A binder for this site has to cover a largely oily patch of isoleucine, methionine, proline and valine while accommodating the charged and polar groups beside it. Burying hydrocarbon is favorable, but stripping water from a polar group is costly unless it finds a new partner. The target is EIIA 2 of the phosphoenolpyruvate-dependent sugar phosphotransferase system from Collinsella, and the binder is a 68-residue helical miniprotein. All structures and binding effects here are computed, not measured, and may be mistaken.

Target sequence: MSDLLLDPRCVFVSTATSQRDVFVDISSKLEMMGYVKPGFLDALIVREKEYPTGIDMSPIGPGVPSFAVPHTNPEYVNVTRVVPIRFVERIEWHDMVNPEAKFNISFAFMILNHLGDCQANILSRIMDTAKKLGGDGLNELFNQTSEEAIYDTLAPYFM

Starting binder: MLEKIRELAKEVIKKAKKSSSDVSVVILFFLEYFLDKLSDDDDDSDDDDEKIYKFLKKLKKALEKNRQ

Here is the predicted structure of the unmutated complex.
């Protein structure tokens, strides 16, 4: 059921200035929508610390922006969604491949995976979208100022 | 240098395909990207080849660390 991966109600611009505060901000919104269960925030924080989700795009080329794909266990999730989040302020994230490396990012694709069986496919679609957008497209996306603009940019790649 | 890169990429692809983990998905993305770049073969890019080789070595180490 991939036709609901991108939901215009699940696209956010956050003014939080730390990873923890972004997670607090977004988790509270998702919980109010019924998309996640109690315990989601704590599980997300614990998982990110243990298995960082940053994706360092600098090997692709200069100026290609890095991003992250935060997520946690399916037991805390009620829906399957990709949740785009723009950070107004750049926030430090650790690299998934080399967790000791860190870099500043302004965008994340949070993954909600209710059944637990779509994780690799969802992540592959995010990576394919990034490839199709290219460095310039990613920079444009990551500088969009409204949730609606972010949704409109991404919608063609997730339909 | 190209042959060393191709052999290392084959090794890392084989290891990454044994798993559907997040790390494996991201590593396969980078491998596919760089293998496509080598197919386009810009011969004046010796510095790029060395950077690619070093990066692939880091990816192999990351896979071994996550699997071990």
């Amino acid at each position: 059921m991939s036709d609901l991966l991108l939901d215009p109600r699940c696209v956010f611009v956050s003014t939080a200035t730390s990873q923890r505060d972004v997670f607090v901000d977004i988790s509270s919104k998702l919980e109010m929508m019924g998309y996640v269960k109690p315990g989601f925030l704590d599980a997300l924080i614990v998982r990110e610390k243990e298995y960082p989700t940053g994706i360092d795009m600098s090997p692709i080329g200069p100026g290609v922006p890095s991003f992250a794909v935060p997520h946690t266990n399916p037991e805390y999730v009620n829906v399957t969604r990709v949740v785009p989040i723009r950070f107004v302020e750049r926030i430090e994230w650790h690299d998934m491949v080399n967790p000791e490396a860190k870099f500043n990012i302004s965008f994340a694709f949070m993954i909600l995976n209710h059944l637990g069986d779509c994780q690799a496919n969802i992540l592959s679609r995010i990576m394919d979208t990034a490839k199709k957008l290219g460095g310039d497209g990613l920079n444009e996306l990551f500088n969009q100022t409204s949730e609606e603009a972010i949704y409109d940019t991404l919608a063609p790649y997730f339909m | 240098m190209l042959e060393k890169i191709r052999e290392l990429a084959k090794e890392v692809i084989k290891k990454a395909k044994k798993s559907s983990s997040d790390v494996s998905v991201v590593i396969l993305f980078f491998l596919e990207y760089f293998l496509d770049k080598l197919s386009d073969d810009d011969d004046d890019s010796d510095d790029d080849d060395e950077k690619i080789y070093k990066f692939l070595k880091k990816l192999k180490k990351a896979l071994e660390k996550n699997r071990q």

The binder's second helix makes most of the contacts, with help from its third. Each mutant is built on and compared with the reference, the best design so far, which at first is the starting binder. Substitutions always refer to the binder.

## Mutant 1: V26L

V26L seems to diminish predicted affinity. Binder V26, on helix 2, rests against target I55 and M96. Leucine keeps both contacts and reaches target M127 as well, so an extra contact need not mean a better fit. The longer side chain may crowd a space that valine already fills, and valine stays.

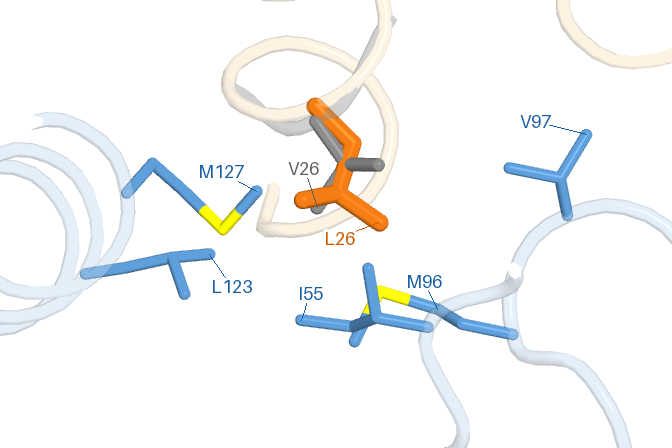
V26L beside target I55, M96, V97, L123 and M127, with the old side chain gray, the new one orange and target residues blue. Dashes in these pictures mark polar contacts in a single prediction; the discussion ignores those that don't recur across predictions.

## Mutant 2: S20N

With S20N, the modelled binder holds the target about as firmly as before. Position 20 lies in a binder loop, where serine and asparagine alike only graze target A120. Exchanging small polar side chains at the rim probably changes little that is buried. The reference is unchanged.

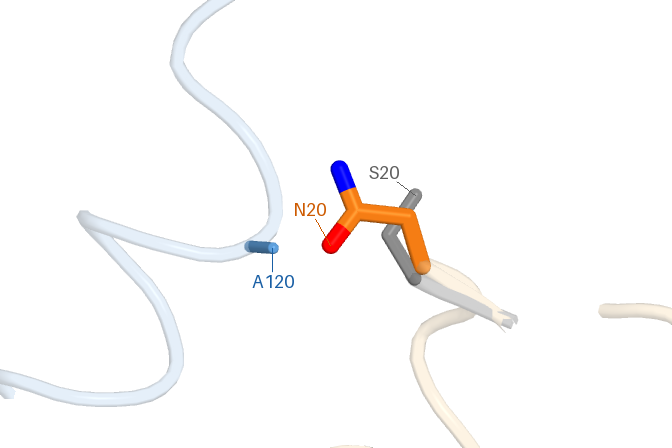
S20N near target A120.

## Mutant 3: Y33H

Introducing Y33H leaves the predicted grip roughly unchanged. Binder Y33, on helix 2, lies against target I60 and hydrogen-bonds to its backbone. Histidine, another ring with a polar group, does both jobs. Binder F29 and F30 pick up contacts with target I60 and P59, respectively, without evident benefit, so tyrosine is kept.

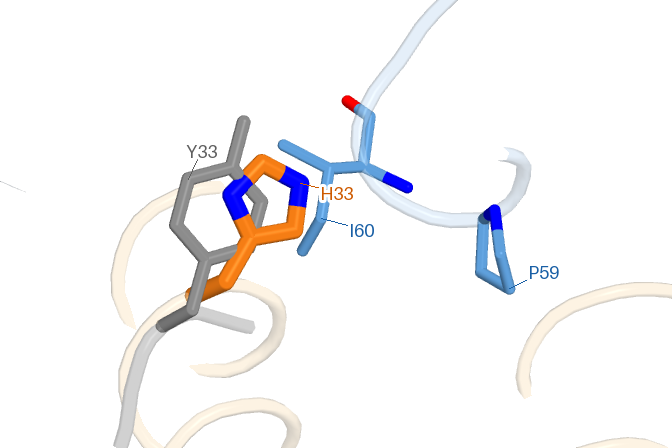
Y33H with target P59 and I60.

## Mutant 4: F30T

The F30T mutant looks like a step backward in the prediction. Binder F30 extends from helix 2 to target I60, whereas threonine makes no lasting contact with the target. A short, partly polar side chain probably leaves uncovered the hydrophobic surface that the ring shields. F30 stays.

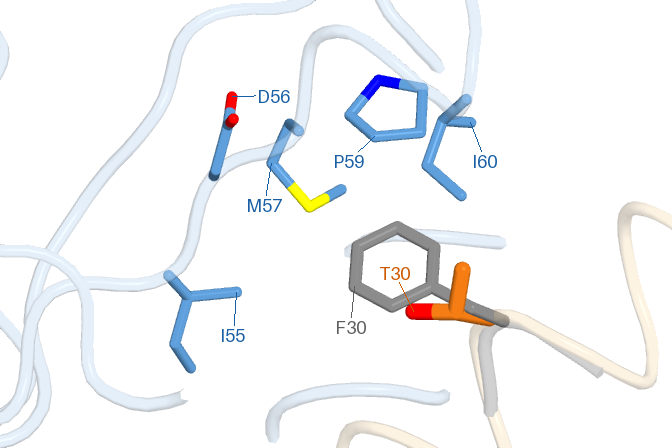
F30T facing target I55, D56, M57, P59 and I60.

## Mutant 5: D22L/V26F

The D22L/V26F variant is predicted to bind far less strongly than the reference. Binder D22, on helix 2, forms a salt bridge with target R47, hydrogen-bonds to H71 and Q119, and touches M96 and L123. Leucine can make none of those polar bonds, and phenylalanine adds bulk at position 26, where leucine is already unfavorable. Either could be responsible, and the mutant has no reliable bound arrangement to inspect. Both substitutions are dropped.

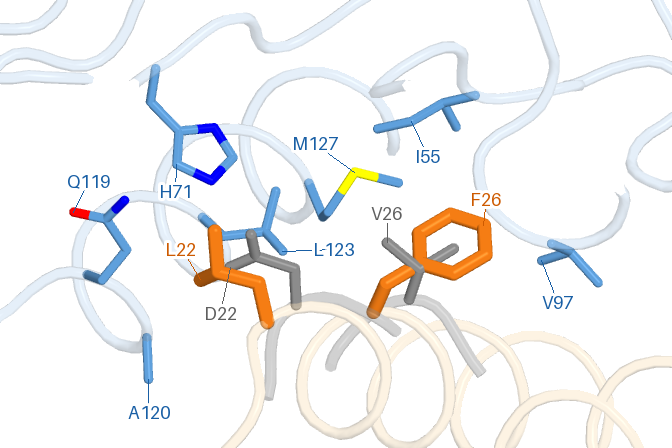
D22L/V26F with target I55, H71, V97, Q119, A120, L123 and M127.

## Mutant 6: F55M

For F55M, the computed verdict is a loss. Binder F55, on helix 3, sits against target P59. Methionine keeps that contact, and binder F30 gains one with target I55, so the contacts alone do not explain the decline. A flat aromatic face may suit the proline ring better than a flexible chain does. F55 is retained.

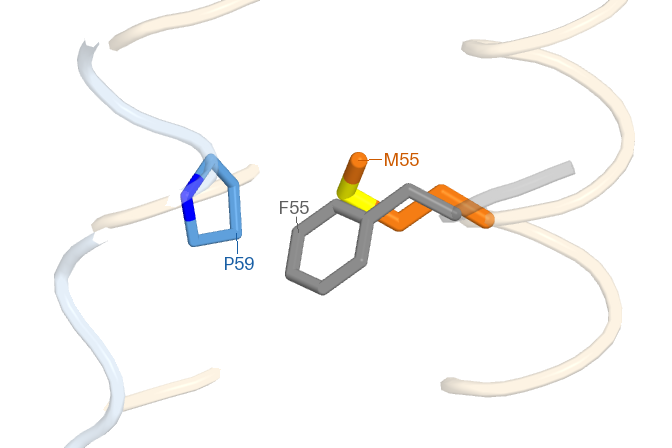
F55M beside target P59.

## Mutant 7: F30V

F30V appears to lower predicted affinity. Unlike threonine, valine still reaches target I60, and binder D22 and L59 gain packing against target Q119 and V97, respectively. Since both small replacements fare worse, polarity cannot be the whole explanation. Position 30 probably needs the bulk of its ring, which stays.

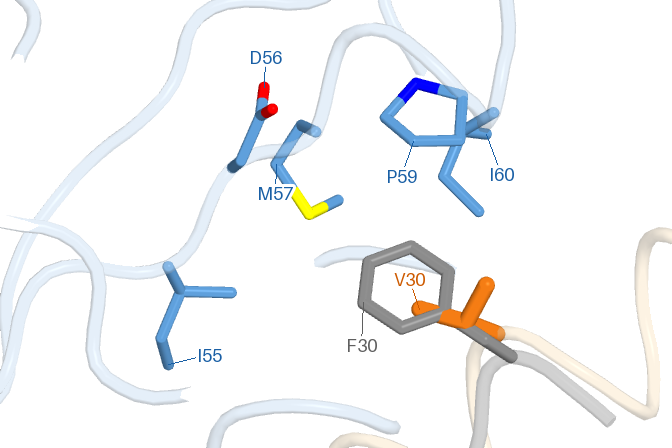
F30V facing target I55, D56, M57, P59 and I60.

## Mutant 8: V23L/D36E

With V23L/D36E, the binder is predicted to hold the target more firmly. Both positions lie on helix 2. Binder V23 touches only target M96, while leucine spans M96 and V97, and binder L59 also comes to rest on V97. Glutamate at 36 preserves aspartate's salt bridge with target K131.

Fuller hydrophobic coverage is a plausible cause, but the substitutions arrive together, so neither can claim the gain alone. Both are carried forward in the new reference.

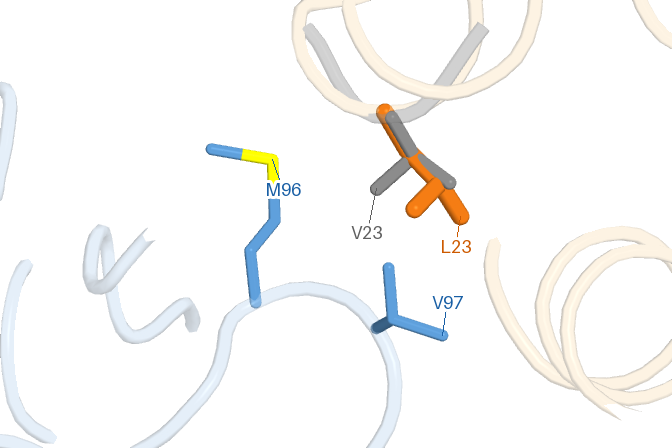
V23L with target M96 and V97.

## Mutant 9: F34H

Placing F34H on the new reference loosens its modelled grip. Binder F34, on helix 2, meets target P59, and so does histidine. The contact therefore survives, but its chemistry changes: a smaller, more polar ring may pay to shed water without finding a hydrogen-bond partner. Phenylalanine stays.

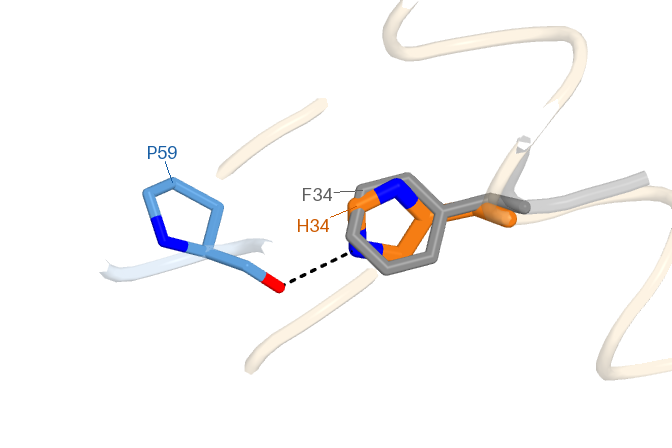
F34H beside target P59.

## Mutant 10: Y33H

Y33H, now in the V23L/D36E background, looks like a wash in the prediction. Histidine again preserves both the packing against target I60 and the hydrogen bond to its backbone, and binder F29 again gains contact with I60. Neighboring positions 33 and 34 thus respond differently to the same ring. Y33 remains.

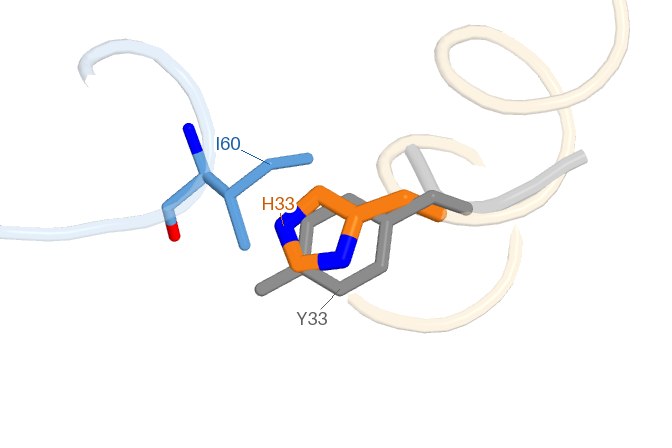
Y33H with target I60.

## Mutant 11: S20N

Made on the current reference, the S20N variant is expected to bind about as strongly as its parent. This time asparagine settles against target A120, which serine only brushes. One small contact at the end of a loop is apparently too little to matter, and serine is kept.

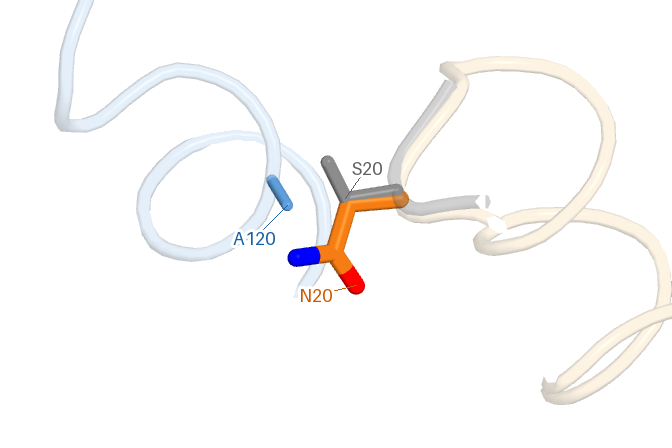
S20N near target A120.

## Mutant 12: Y33F/K58R

The computed verdict on Y33F/K58R is neutral. Phenylalanine still covers target I60 but lacks the hydroxyl for the backbone hydrogen bond, while binder F29 gains contact with I60. On helix 3, binder K58 skims target V97, and arginine makes no persistent contact.

Unless the changes offset each other, the hydrogen bond is dispensable. What tyrosine, histidine and phenylalanine share at 33 is a ring against I60. Neither substitution is adopted.

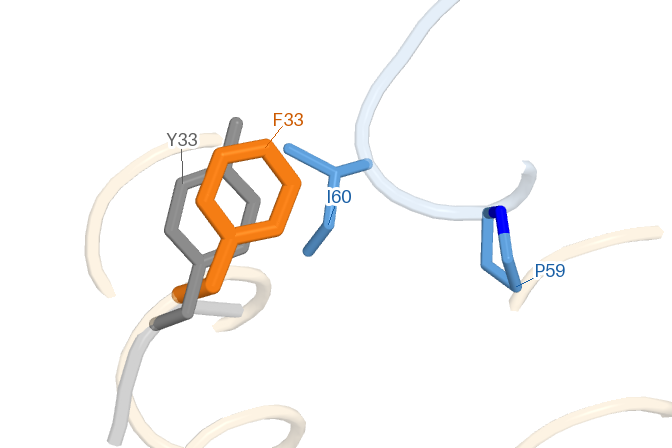
Y33F with target P59 and I60.

## Mutant 13: F29V

F29V seems to reduce affinity in the model. In the reference, binder F29 on helix 2 spans target M57, M127 and K131, but valine reaches only M127. Binder Y33 also loses its hydrogen bond to the target I60 backbone.

New contacts do not compensate: binder V26 meets target M127, binder F30 meets target M57, and binder E32 forms a salt bridge with target K131. A broad ring probably fills this space better than the adjusted neighbors can, so F29 stays.

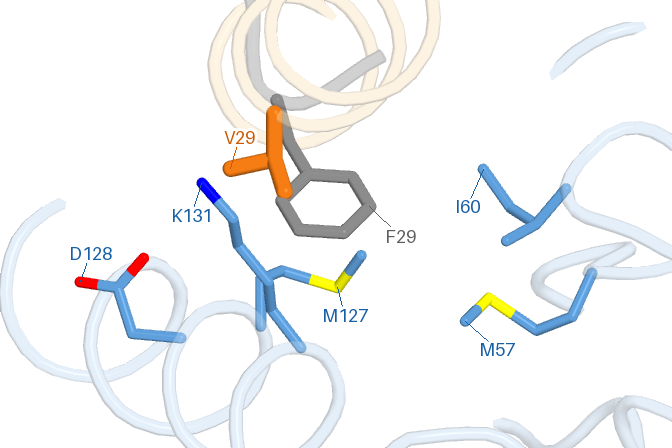
F29V among target M57, I60, M127, D128 and K131.

## Mutant 14: D22E

With D22E, the binder is expected to hold the target less firmly. Glutamate keeps the salt bridge with target R47, the hydrogen bond to H71 and the packing on M96 and L123. It now also leans on H71, but loses both its hydrogen bond and its packing with Q119. The charge is identical, so the extra methylene probably misplaces the carboxylate among its partners. Aspartate is retained.

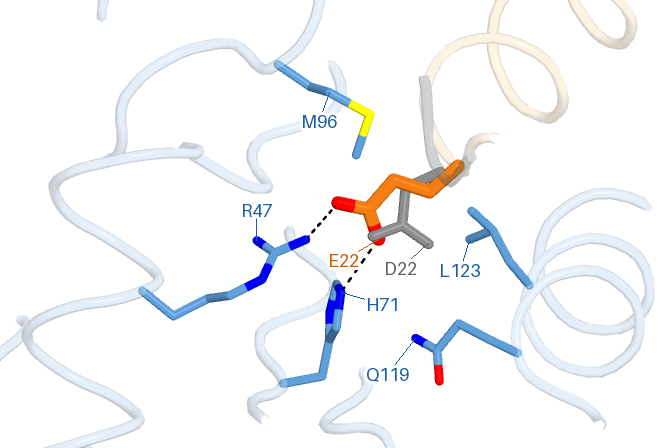
D22E among target R47, H71, M96, Q119 and L123.

## Mutant 15: L23M/F55L

Adding L23M/F55L greatly weakens the predicted grip. Methionine at 23 still touches target M96 and V97, and leucine at 55 still touches target P59, so the contacts do not account for so large a drop. Losing the ring at 55 fits the earlier F55M result, and a more flexible chain at 23 may add a cost, but their shares cannot be separated. Both are discarded.

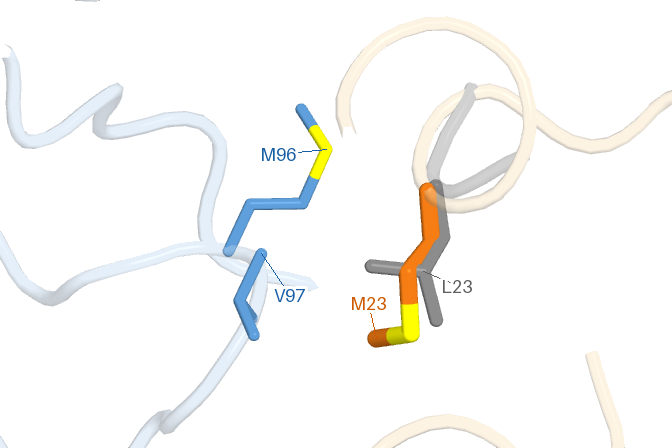
L23M with target M96 and V97.

## Mutant 16: E36A

The E36A mutant looks about even with the reference in the prediction. Alanine gives up the salt bridge with target K131, and binder F29 loses its contact with that lysine too. An ion pair at the edge of an interface competes with water and often contributes little. This hints that leucine at 23 supplies the earlier V23L/D36E gain, although V23L is never tested alone. E36 stays.

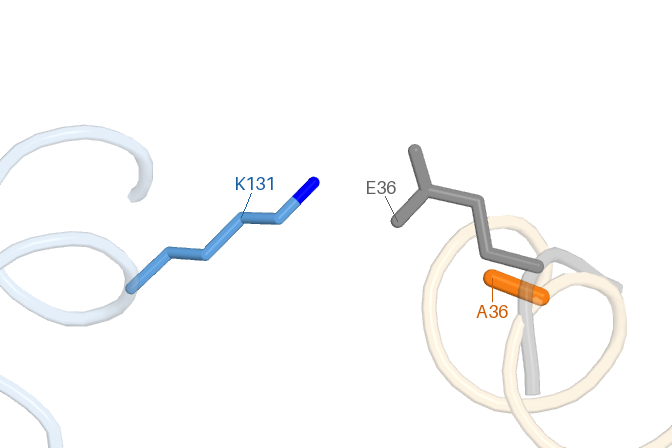
E36A near target K131.

## Mutant 17: A9I

The A9I variant is predicted to bind more strongly than the reference. Position 9 lies on binder helix 1, and neither alanine nor isoleucine makes sustained contact with the target. Elsewhere, binder F29 gains contact with target I60, but that also happens in neutral mutants and so explains little. Isoleucine might improve packing within the binder and steady its binding helices, though this is conjecture. A9I is carried forward.

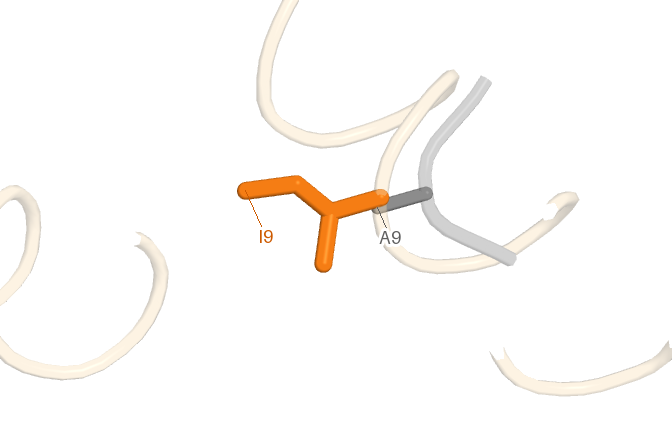
A9I, with no target residue close enough to be drawn.

## The resulting design

The best design overall is A9I/V23L/D36E. Its predicted binding is far better than that of the starting binder, and its interface is modelled with confidence.

Final binder: MLEKIRELIKEVIKKAKKSSSDLSVVILFFLEYFLEKLSDDDDDSDDDDEKIYKFLKKLKKALEKNRQ

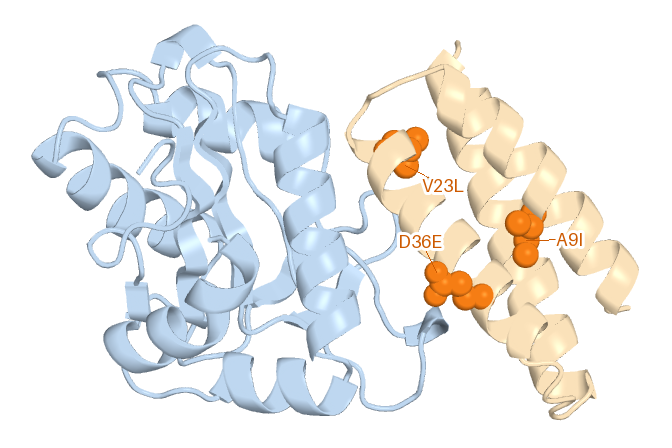
The whole final complex, with the target pale blue, the binder pale orange and the side chains that differ from the start as orange spheres.

## What this target wants

The predictions favor a hydrophobic face on helix 2 with one precisely placed acid. That acid is aspartate at binder position 22, paired with target R47, H71 and Q119, and even glutamate is a poorer fit. Beside it, the favored design has leucine at 23 covering target M96 and V97, and compact valine at 26 against target I55 and M96. Binder V25 contacts target A120, L123 and S124, and binder L59 and A62 flank target V97, but these three are never varied.

Phenylalanine is favored at four binder positions: 29 against target M57, I60, M127 and K131, 30 against I60, and 34 and 55 against P59. Position 33 accepts all three rings tried against target I60. The loop residue at 20 and the salt bridge from 36 appear to matter little, whereas isoleucine at 9 is favored despite lying away from the target.

The predictions argue against shrinking the aromatics at 29 and 30, putting a polar ring at 34, replacing the ring at 55 with a flexible chain, and lengthening the side chains at 22 and 26. They reward shape and chemistry that fit each spot, which a retained or added contact does not guarantee.